# Reading a minibinder one residue at a time

The target is a GAF domain-containing protein.

Target sequence: MTSPANRALDLAPLLRAQAQLNQPHTLFRAVEQTCRARFGFRFLTVLRNLPGTGNVMRMHSSEPDYPTGALKPMGLTEWGKVVLDGGKCWLGNSADDVRWAFPDAELILSKGCEACACAPVLWAGRCVGVLSLNDARDAYSRDDMADMSLIAQTLAPALI

Starting binder sequence: LSVELNPKERKYYQALRKLVAYAKEHGLDALALWKSFKEFLLSYKMPERTKREILEDVKREFGL

Predicted complex (target, then binder):
């Protein structure tokens, strides 16, 4: 089979999912399914950036043990300066990278996840949320990030 | 607050205050969000007395 990275990214299913009932869950599931098929992951999350608070809220998780509704003051971290303030993608591919990025790194690492790809969701120049994929060391490339970033943008209506 | 906060502790205190204020402004469940922040803070390396003072001060300030 041709690698998923060799096929053109098709966003149409995600755009159609935006129009369906039961939001934001319908859109989150569609993004999760697209990311599983194209990149794979051990778990995926969608974070909402709560304006002016320094906090993100987990709006979606593919992993039951990593629940929705949890808050993290990620705006206080160096990762937050890159992703939330800077609106830039971040790619970690080692346990050291995960520990640098996340206060709850040991939970992430306990699931075997030594790679994390974070694509900010931008709206009017502001980061409104983050799409994150987690997997084993070296699972994600910079080329993956380009596609993830486009997929992440489809989340904007659910995060503004 | 009855305790002196170092700069990092003050950032967490202000982040919690802003979170609760945001919740009340936007009709969200402020107590639920306070509890979620508490779960994070309990795992953070900070004196337990300081954690309690931050949490209780904000709970009191916003009538949670």
């Amino acid at each position: 089979m041709t690698s998923p990275a060799n096929r053109a990214l098709d966003l149409a299913p995600l755009l159609r999912a935006q129009a369906q009932l039961n939001q934001p869950h319908t859109l989150f599931r569609a993004v999760e399914q697209t990311c599983r098929a194209r990149f794979g992951f051990r778990f995926l999350t969608v974070l909402r950036n709560l304006p002016g608070t320094g906090n993100v809220m987990r709006m979606h998780s593919s992993e039951p043990d990593y629940p929705t509704g949890a808050l993290k003051p990620m705006g206080l971290t160096e990762w937050g300066k890159v992703v939330l303030d800077g609106g830039k993608c971040w790619l970690g591919n080692s346990a050291d990278d995960v520990r640098w990025a996340f206060p709850d790194a040991e939970l992430i690492l306990s699931k075997g996840c030594e790679a994390c790809a974070c694509a900010p969701v931008l709206w009017a120049g502001r980061c409104v949320g983050v799409l994150s994929l987690n997997d084993a060391r070296d699972a994600y490339s910079r080329d993956d990030m380009a596609d993830m970033s486009l997929i992440a943008q489809t989340l904007a209506p659910a995060l503004i | 607050l009855s305790v002196e906060l170092n700069p990092k502790e003050r950032k967490y205190y202000q982040a919690l205050r802003k979170l609760v204020a945001y919740a009340k402004e936007h009709g969200l469940d402020a107590l639920a969000l306070w509890k979620s922040f508490k779960e994070f803070l309990l795992s953070y390396k900070m004196p337990e007395r300081t954690k309690r003072e931050i949490l209780e001060d904000v709970k009191r300030e916003f009538g949670l």

Every structure and binding effect described here is a computer prediction, not a measurement.

## 1. p.Leu33Phe

Q: Leu33, in the binder's second helix, rests against target Met57 and Leu71. What happens when p.Leu33Phe puts an aromatic ring there?

A: Predicted binding is reduced, and the starting design remains the parent sequence. The variant cannot be placed reliably on the target, so its contacts are uncertain. The ring may be too bulky or rigid for this hydrophobic spot.

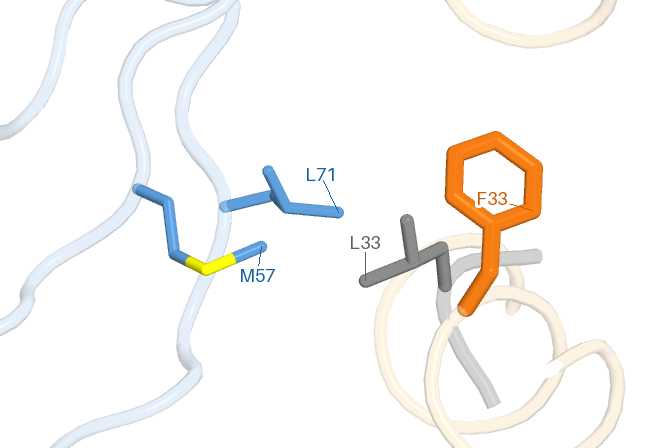
Binder p.Leu33Phe, overlaid on the parent's pose near target Met57 and Leu71, with the old side chain gray, the new one orange and target residues blue. Only one of the repeated predictions is pictured each time, with dashes for its possible hydrogen bonds; some don't hold up in repeat predictions, and the text doesn't count them.

## 2. p.Tyr44Gln

Q: Tyr44 lies in a binder loop and makes no consistent contact with the target. Does p.Tyr44Gln matter?

A: Yes, predicted binding is improved, and Gln44 joins the parent sequence. The glutamine only grazes target Pro103. A slimmer, flexible polar side chain may fit more easily beside that target loop, though so light a contact explains little.

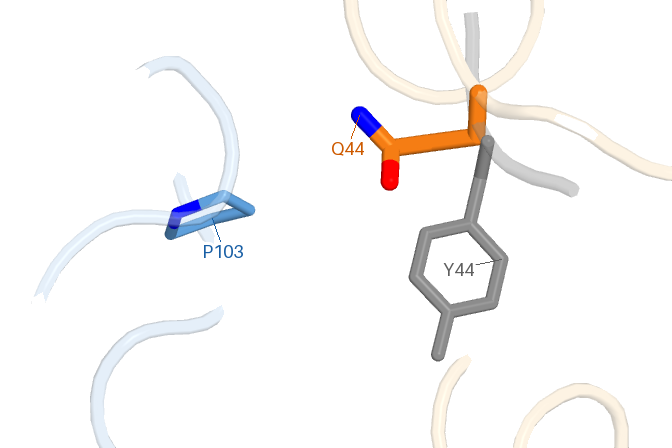
Binder p.Tyr44Gln beside target Pro103.

## 3. p.Leu28Glu

Q: Leu28 is another binder loop residue with no regular partner on the target. What does the negative charge of p.Leu28Glu do?

A: The predicted effect is positive, and the replacement is carried forward. Glu28 forms a salt bridge with Arg48, on a target strand. The gain probably comes from this charge pairing, which leucine cannot offer.

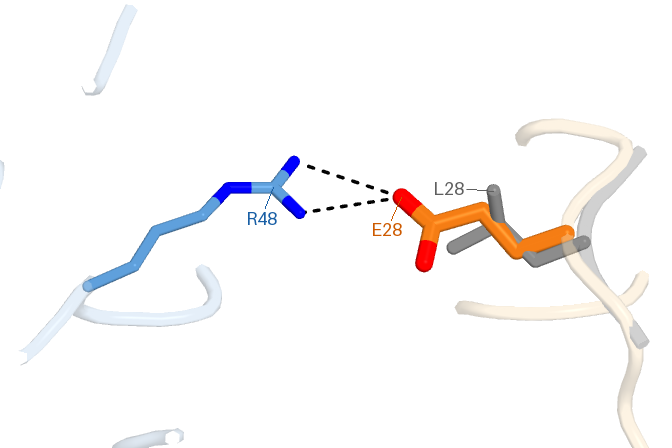
Binder p.Leu28Glu with target Arg48.

## 4. p.Ser36Gly

Q: In the binder's second helix, Ser36 hydrogen-bonds to the backbone of target Gly69 and leans on target Leu71. How does p.Ser36Gly fare, with no side chain at all?

A: The variant is a better predicted binder and becomes the parent sequence. Gly36 makes a backbone-to-backbone hydrogen bond with target Leu71, which gains contact with binder Phe37 and loses it with binder Leu33. Glycine usually costs a helix some stability, but here it probably lets the two backbones draw together.

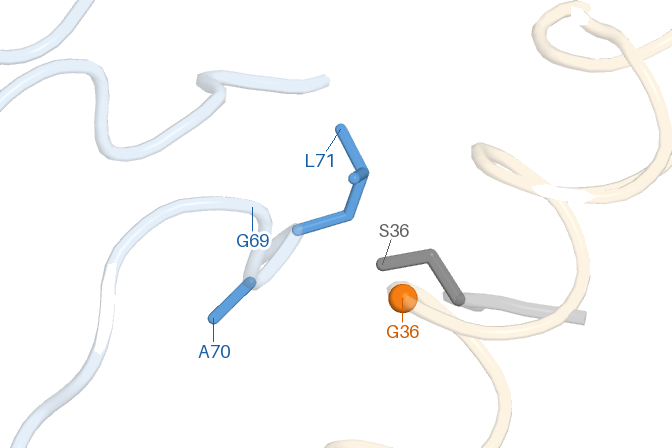
Binder p.Ser36Gly alongside target Gly69, Ala70 and Leu71.

## 5. p.Ala15His

Q: Ala15, in the binder's first helix, hydrogen-bonds through its backbone to target Asn55. What follows from the larger, polar ring of p.Ala15His?

A: Predicted binding is sharply reduced, so alanine stays. His15 keeps the Asn55 bond, adds hydrogen bonds to the backbone of target Thr53 and Gly54, and presses against target Gly54, Pro73 and Leu76. These extra contacts do not explain the loss; crowding or the burial of a polar ring may outweigh them.

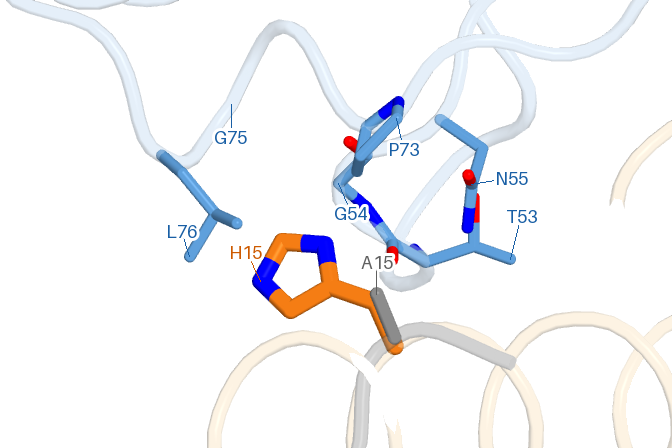
Binder p.Ala15His among target Thr53, Gly54, Asn55, Pro73, Gly75 and Leu76.

## 6. p.Gly36Tyr

Q: Binder Gly36 now bonds to the backbone of target Leu71. How does the interface respond to p.Gly36Tyr?

A: The replacement is predicted to be very harmful and is not kept. Tyr36 lies against target Gly69 and Leu71, but the bond between backbones disappears. Since glycine also outranks serine, a side chain here probably holds the helix away from the target strand.

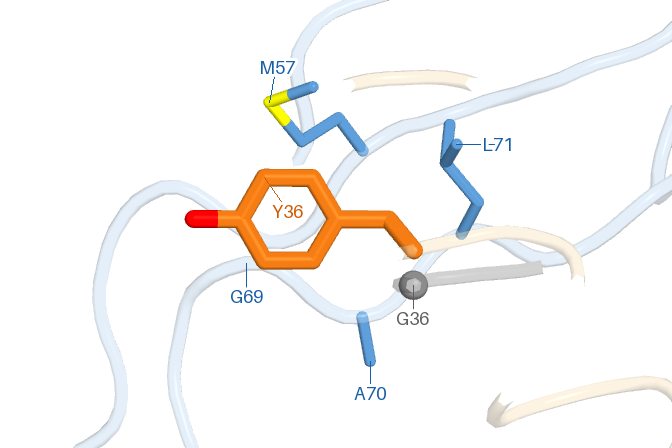
Binder p.Gly36Tyr with target Met57, Gly69, Ala70 and Leu71.

## 7. p.Leu19Ala

Q: Leu19, in the binder's first helix, sits against target Asn55 and Leu71. What comes of trimming it to a methyl group with p.Leu19Ala?

A: Predicted binding is improved, and Ala19 enters the parent sequence. It only brushes target Thr53, Asn55 and Leu71. Meanwhile, binder Leu33 regains target Leu71, and binder Tyr22 loses contact with target Leu50. The smaller residue may relieve crowding and let the helices settle differently.

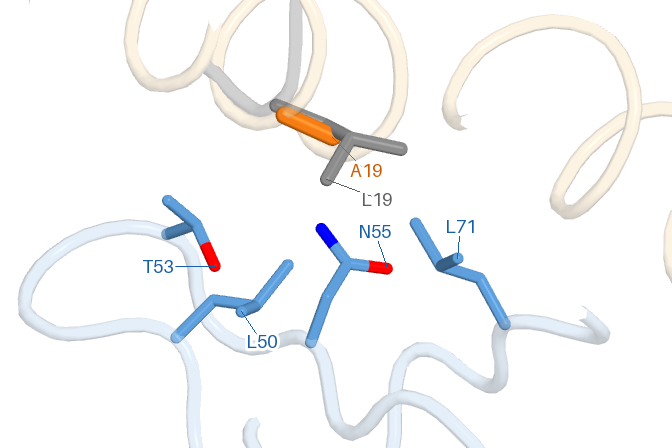
Binder p.Leu19Ala near target Leu50, Thr53, Asn55 and Leu71.

## 8. p.Tyr12Asn

Q: Tyr12, also in the binder's first helix, covers target Pro73 and Leu76. Where does the small, polar p.Tyr12Asn rank?

A: It is a much poorer predicted binder, and Tyr12 is retained. Asn12 scarcely reaches Pro73 and loses Leu76, while binder Phe37 comes away from target Asn55. A short amide probably cannot cover this nonpolar patch as a ring does.

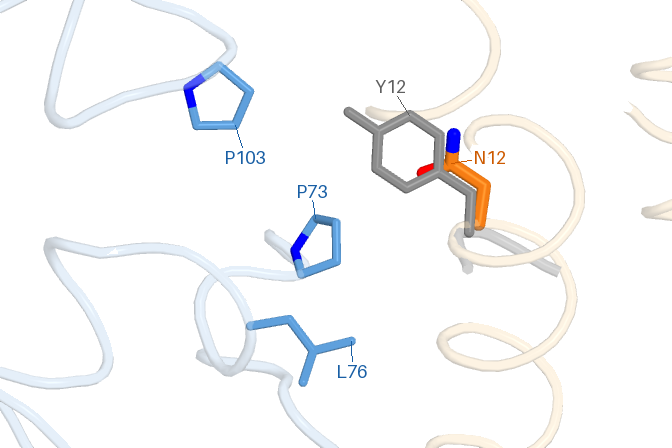
Binder p.Tyr12Asn with target Pro73, Leu76 and Pro103.

## 9. p.Leu33Val

Q: Binder Leu33 again touches both Met57 and Leu71 of the target. What does the shorter branch of p.Leu33Val change?

A: Predicted binding is essentially unchanged, and the parent sequence keeps leucine. Val33 holds on to Leu71 but no longer reaches Met57. Taken with the phenylalanine result, this suggests that a modest aliphatic side chain suffices and the Met57 contact is dispensable.

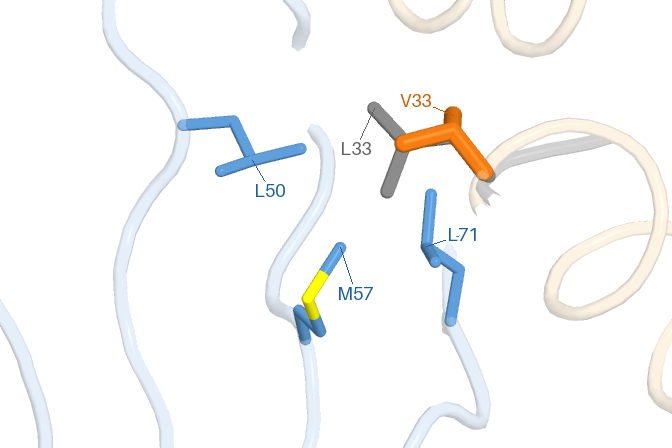
Binder p.Leu33Val near target Leu50, Met57 and Leu71.

## 10. p.Ala15Met

Q: Binder Ala15 engages target Asn55 through its backbone. What happens with p.Ala15Met, which brings a flexible, nonpolar side chain?

A: The predicted effect is negative, so Ala15 remains. Met15 preserves the backbone bond and adds contacts with target Gly54, Pro73 and Leu76. Both larger residues tried here trail alanine, which points to limited room. Methionine may suffer less than histidine because it can bend.

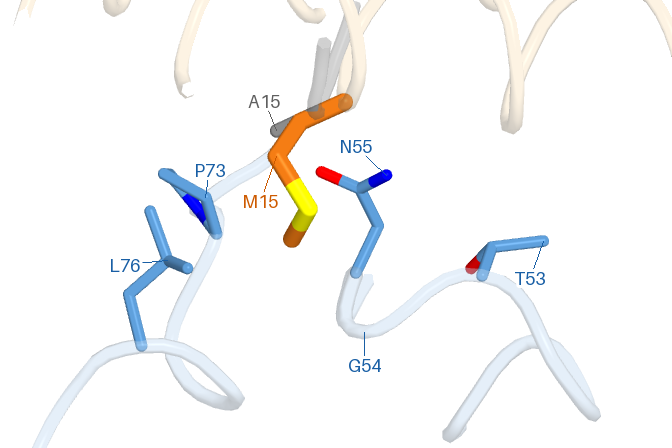
Binder p.Ala15Met among target Thr53, Gly54, Asn55, Pro73 and Leu76.

## 11. p.Phe37Tyr

Q: Phe37, in the binder's second helix, meets target Asn55, Leu71 and Pro73. Does the hydroxyl added by p.Phe37Tyr make a difference?

A: The replacement is predicted to be harmless but brings no clear gain, and Phe37 stays. Tyr37 keeps Leu71 and Pro73 while losing Asn55. The ring shared by both residues probably does the useful work against those two nonpolar partners.

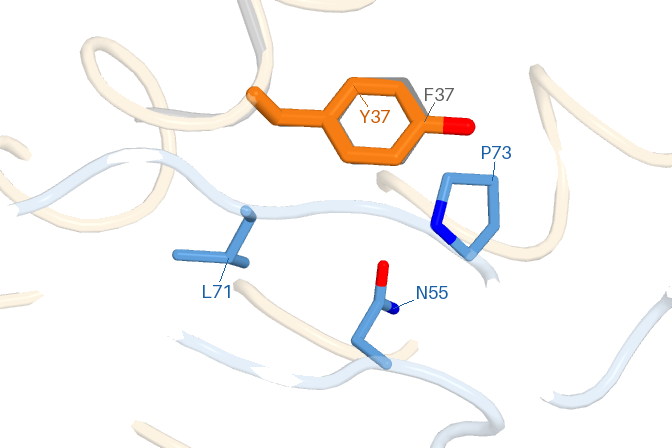
Binder p.Phe37Tyr with target Asn55, Leu71 and Pro73.

## 12. p.Tyr12Leu

Q: Binder Tyr12 lies across target Pro73 and Leu76. How does p.Tyr12Leu, hydrophobic but without a ring, compare?

A: This variant is inferior by the score and is set aside. Leu12 makes only glancing contact with both residues, and binder Gln44 loses a hydrogen bond that it now makes to the backbone of target Pro103 in the parent. Leucine costs less than asparagine, suggesting that nonpolar character helps but that tyrosine's reach and breadth matter too.

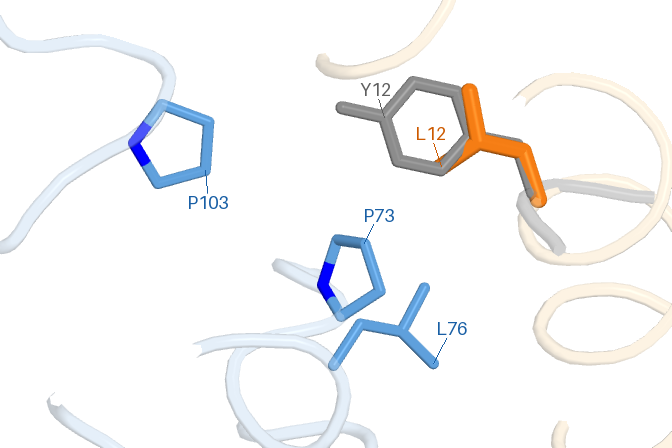
Binder p.Tyr12Leu near target Pro73, Leu76 and Pro103.

## 13. p.Gln44Gly

Q: From its loop, binder Gln44 hydrogen-bonds to the backbone of target Pro103. What is the effect of p.Gln44Gly?

A: Predicted binding is reduced, and glutamine is kept. Gly44 has no lasting contact with the target, and binder Leu33 loses target Met57. Neither glycine nor the original tyrosine engages Pro103, so glutamine's advantage probably lies in an amide that can reach that backbone.

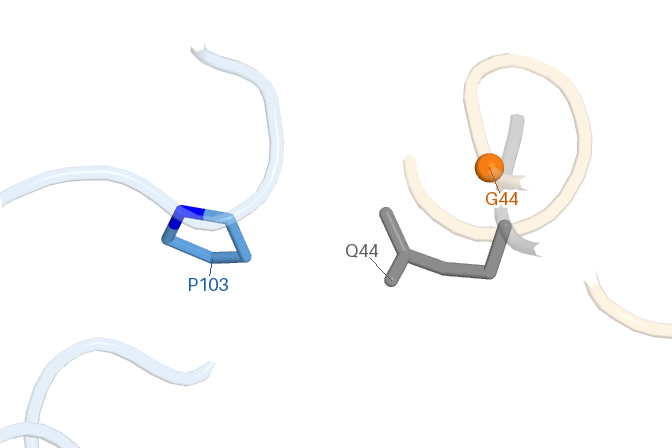
Binder p.Gln44Gly beside target Pro103.

## 14. p.Phe40Thr

Q: Phe40, in the binder's second helix, nestles against target Lys72, Pro73 and Pro103. What does p.Phe40Thr do with its small, hydroxyl-bearing side chain?

A: It gives a poorer predicted binder, leaving the parent sequence as it is. Thr40 trades the ring's contacts for a hydrogen bond to the backbone of target Leu71. Binder Tyr22 regains target Leu50, but binder Gln44 loses its bond to Pro103. The new interactions apparently cannot repay the lost packing.

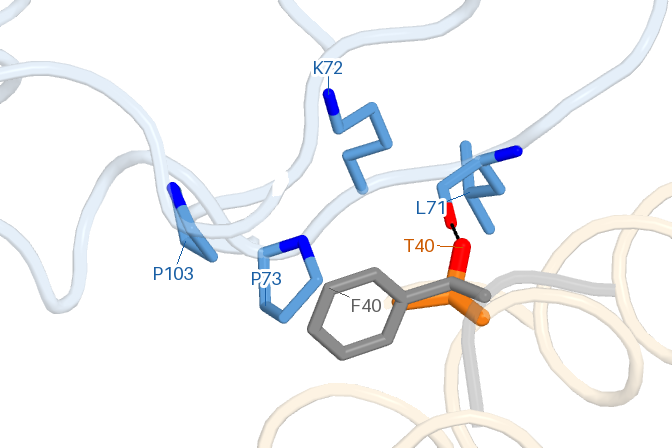
Binder p.Phe40Thr with target Leu71, Lys72, Pro73 and Pro103.

## 15. p.Phe40Ile

Q: Suppose binder Phe40, in contact with target Lys72, Pro73 and Pro103, gives way to another hydrophobic residue. How does p.Phe40Ile fare?

A: The predicted effect is strongly negative, and Phe40 remains. No dependable bound arrangement emerges, so contacts cannot explain why the loss exceeds threonine's. Hydrophobicity alone seems insufficient, perhaps because a branched side chain cannot imitate a flat ring.

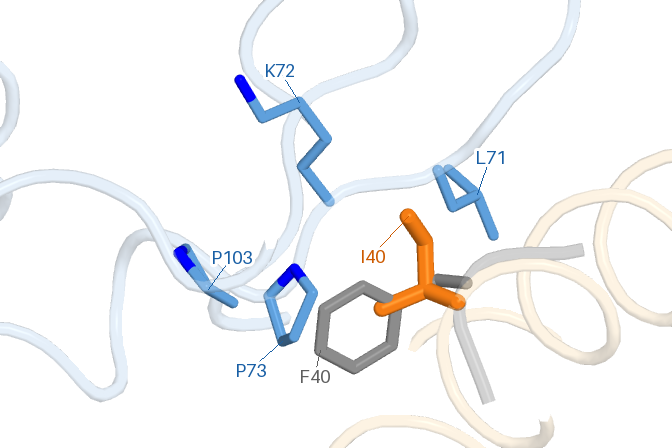
Binder p.Phe40Ile shown with target Leu71, Lys72, Pro73 and Pro103.

## 16. p.Glu28Asp

Q: Binder Glu28 pairs with target Arg48. What happens when p.Glu28Asp offers the same charge on a side chain one carbon shorter?

A: Predicted binding is greatly reduced, so glutamate is retained. Asp28 still forms the salt bridge, and the contacts therefore do not account for the result. The shorter reach might strain the binder loop or worsen the geometry of the pair.

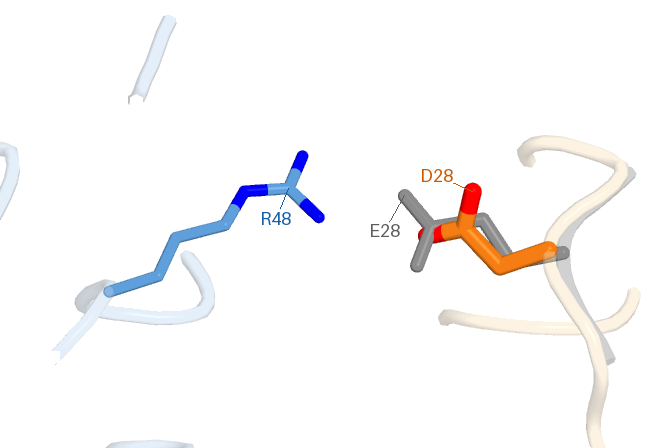
Binder p.Glu28Asp with target Arg48.

## 17. p.Phe40Pro

Q: Binder Phe40 spans target Lys72, Pro73 and Pro103. Where does p.Phe40Pro, with its compact aliphatic ring, stand?

A: It is far inferior by the score and is not adopted. Pro40 touches only Pro73, and binder Gln44 loses its bond to Pro103. As with threonine and isoleucine, losing the aromatic surface is a likely cost. Proline, which lacks a backbone amide hydrogen, may also disturb the helix.

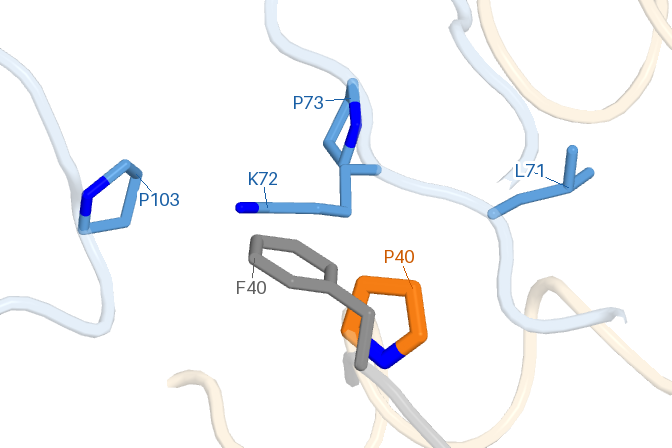
Binder p.Phe40Pro near target Leu71, Lys72, Pro73 and Pro103.

## 18. p.Ser2Asn

Q: Ser2, in a loop at the binder's amino terminus, has no persistent contact with the target. Does p.Ser2Asn alter anything?

A: Predicted binding is about the same, and serine stays. Asn2 finds no regular partner either, so this exchange of small polar residues is probably too far from the interface to matter.

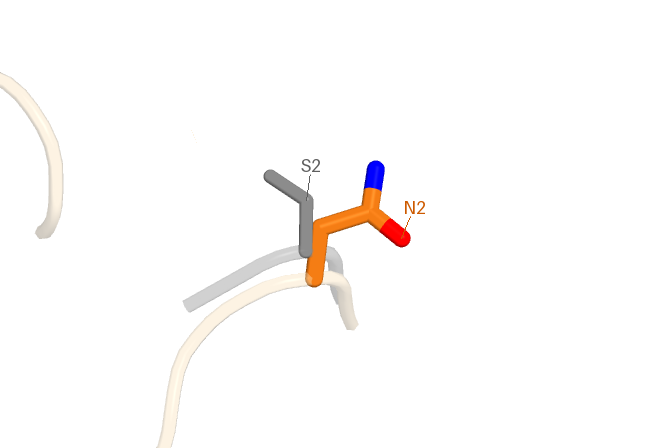
Binder p.Ser2Asn, with no target residue close enough to be drawn.

## The resulting design

The best design overall carries p.Leu19Ala, p.Leu28Glu, p.Ser36Gly and p.Tyr44Gln. It is a far better predicted binder than the starting sequence, and its interface is modelled with confidence.

Final binder sequence: LSVELNPKERKYYQALRKAVAYAKEHGEDALALWKGFKEFLLSQKMPERTKREILEDVKREFGL

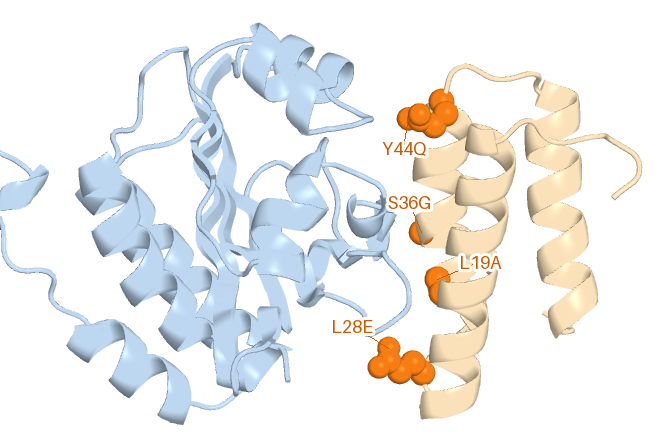
The whole final complex, with the target pale blue, the binder pale orange and the side chains that differ from the start as orange spheres.

## What this target wants from a binder

The predictions favor aromatic rings around target Pro73. Binder Tyr12 covers it together with target Leu76, and binder Phe40 together with target Lys72 and Pro103. Binder position 37 takes phenylalanine or tyrosine, while position 33 accepts leucine or valine against target Leu71.

They favor small residues where the chains seem to come close: alanine at binder positions 15 and 19, and glycine at 36, where the backbone bonds to target Leu71. The preferred polar residues have a long reach, with binder Glu28 meeting target Arg48 and binder Gln44 meeting the backbone of target Pro103. Binder Lys18 and Tyr22 also touch target Thr53, and Tyr22 further contacts target Pro51 and hydrogen-bonds to Arg48, but no variant tests either position.

The predictions argue against bulk at binder positions 15, 19 and 36, phenylalanine at 33, loss of the aromatic ring at 12 or 40, aspartate at 28, and glycine or tyrosine at 44. On this surface, a side chain that fits the available space appears to matter more than one that simply touches more of the target.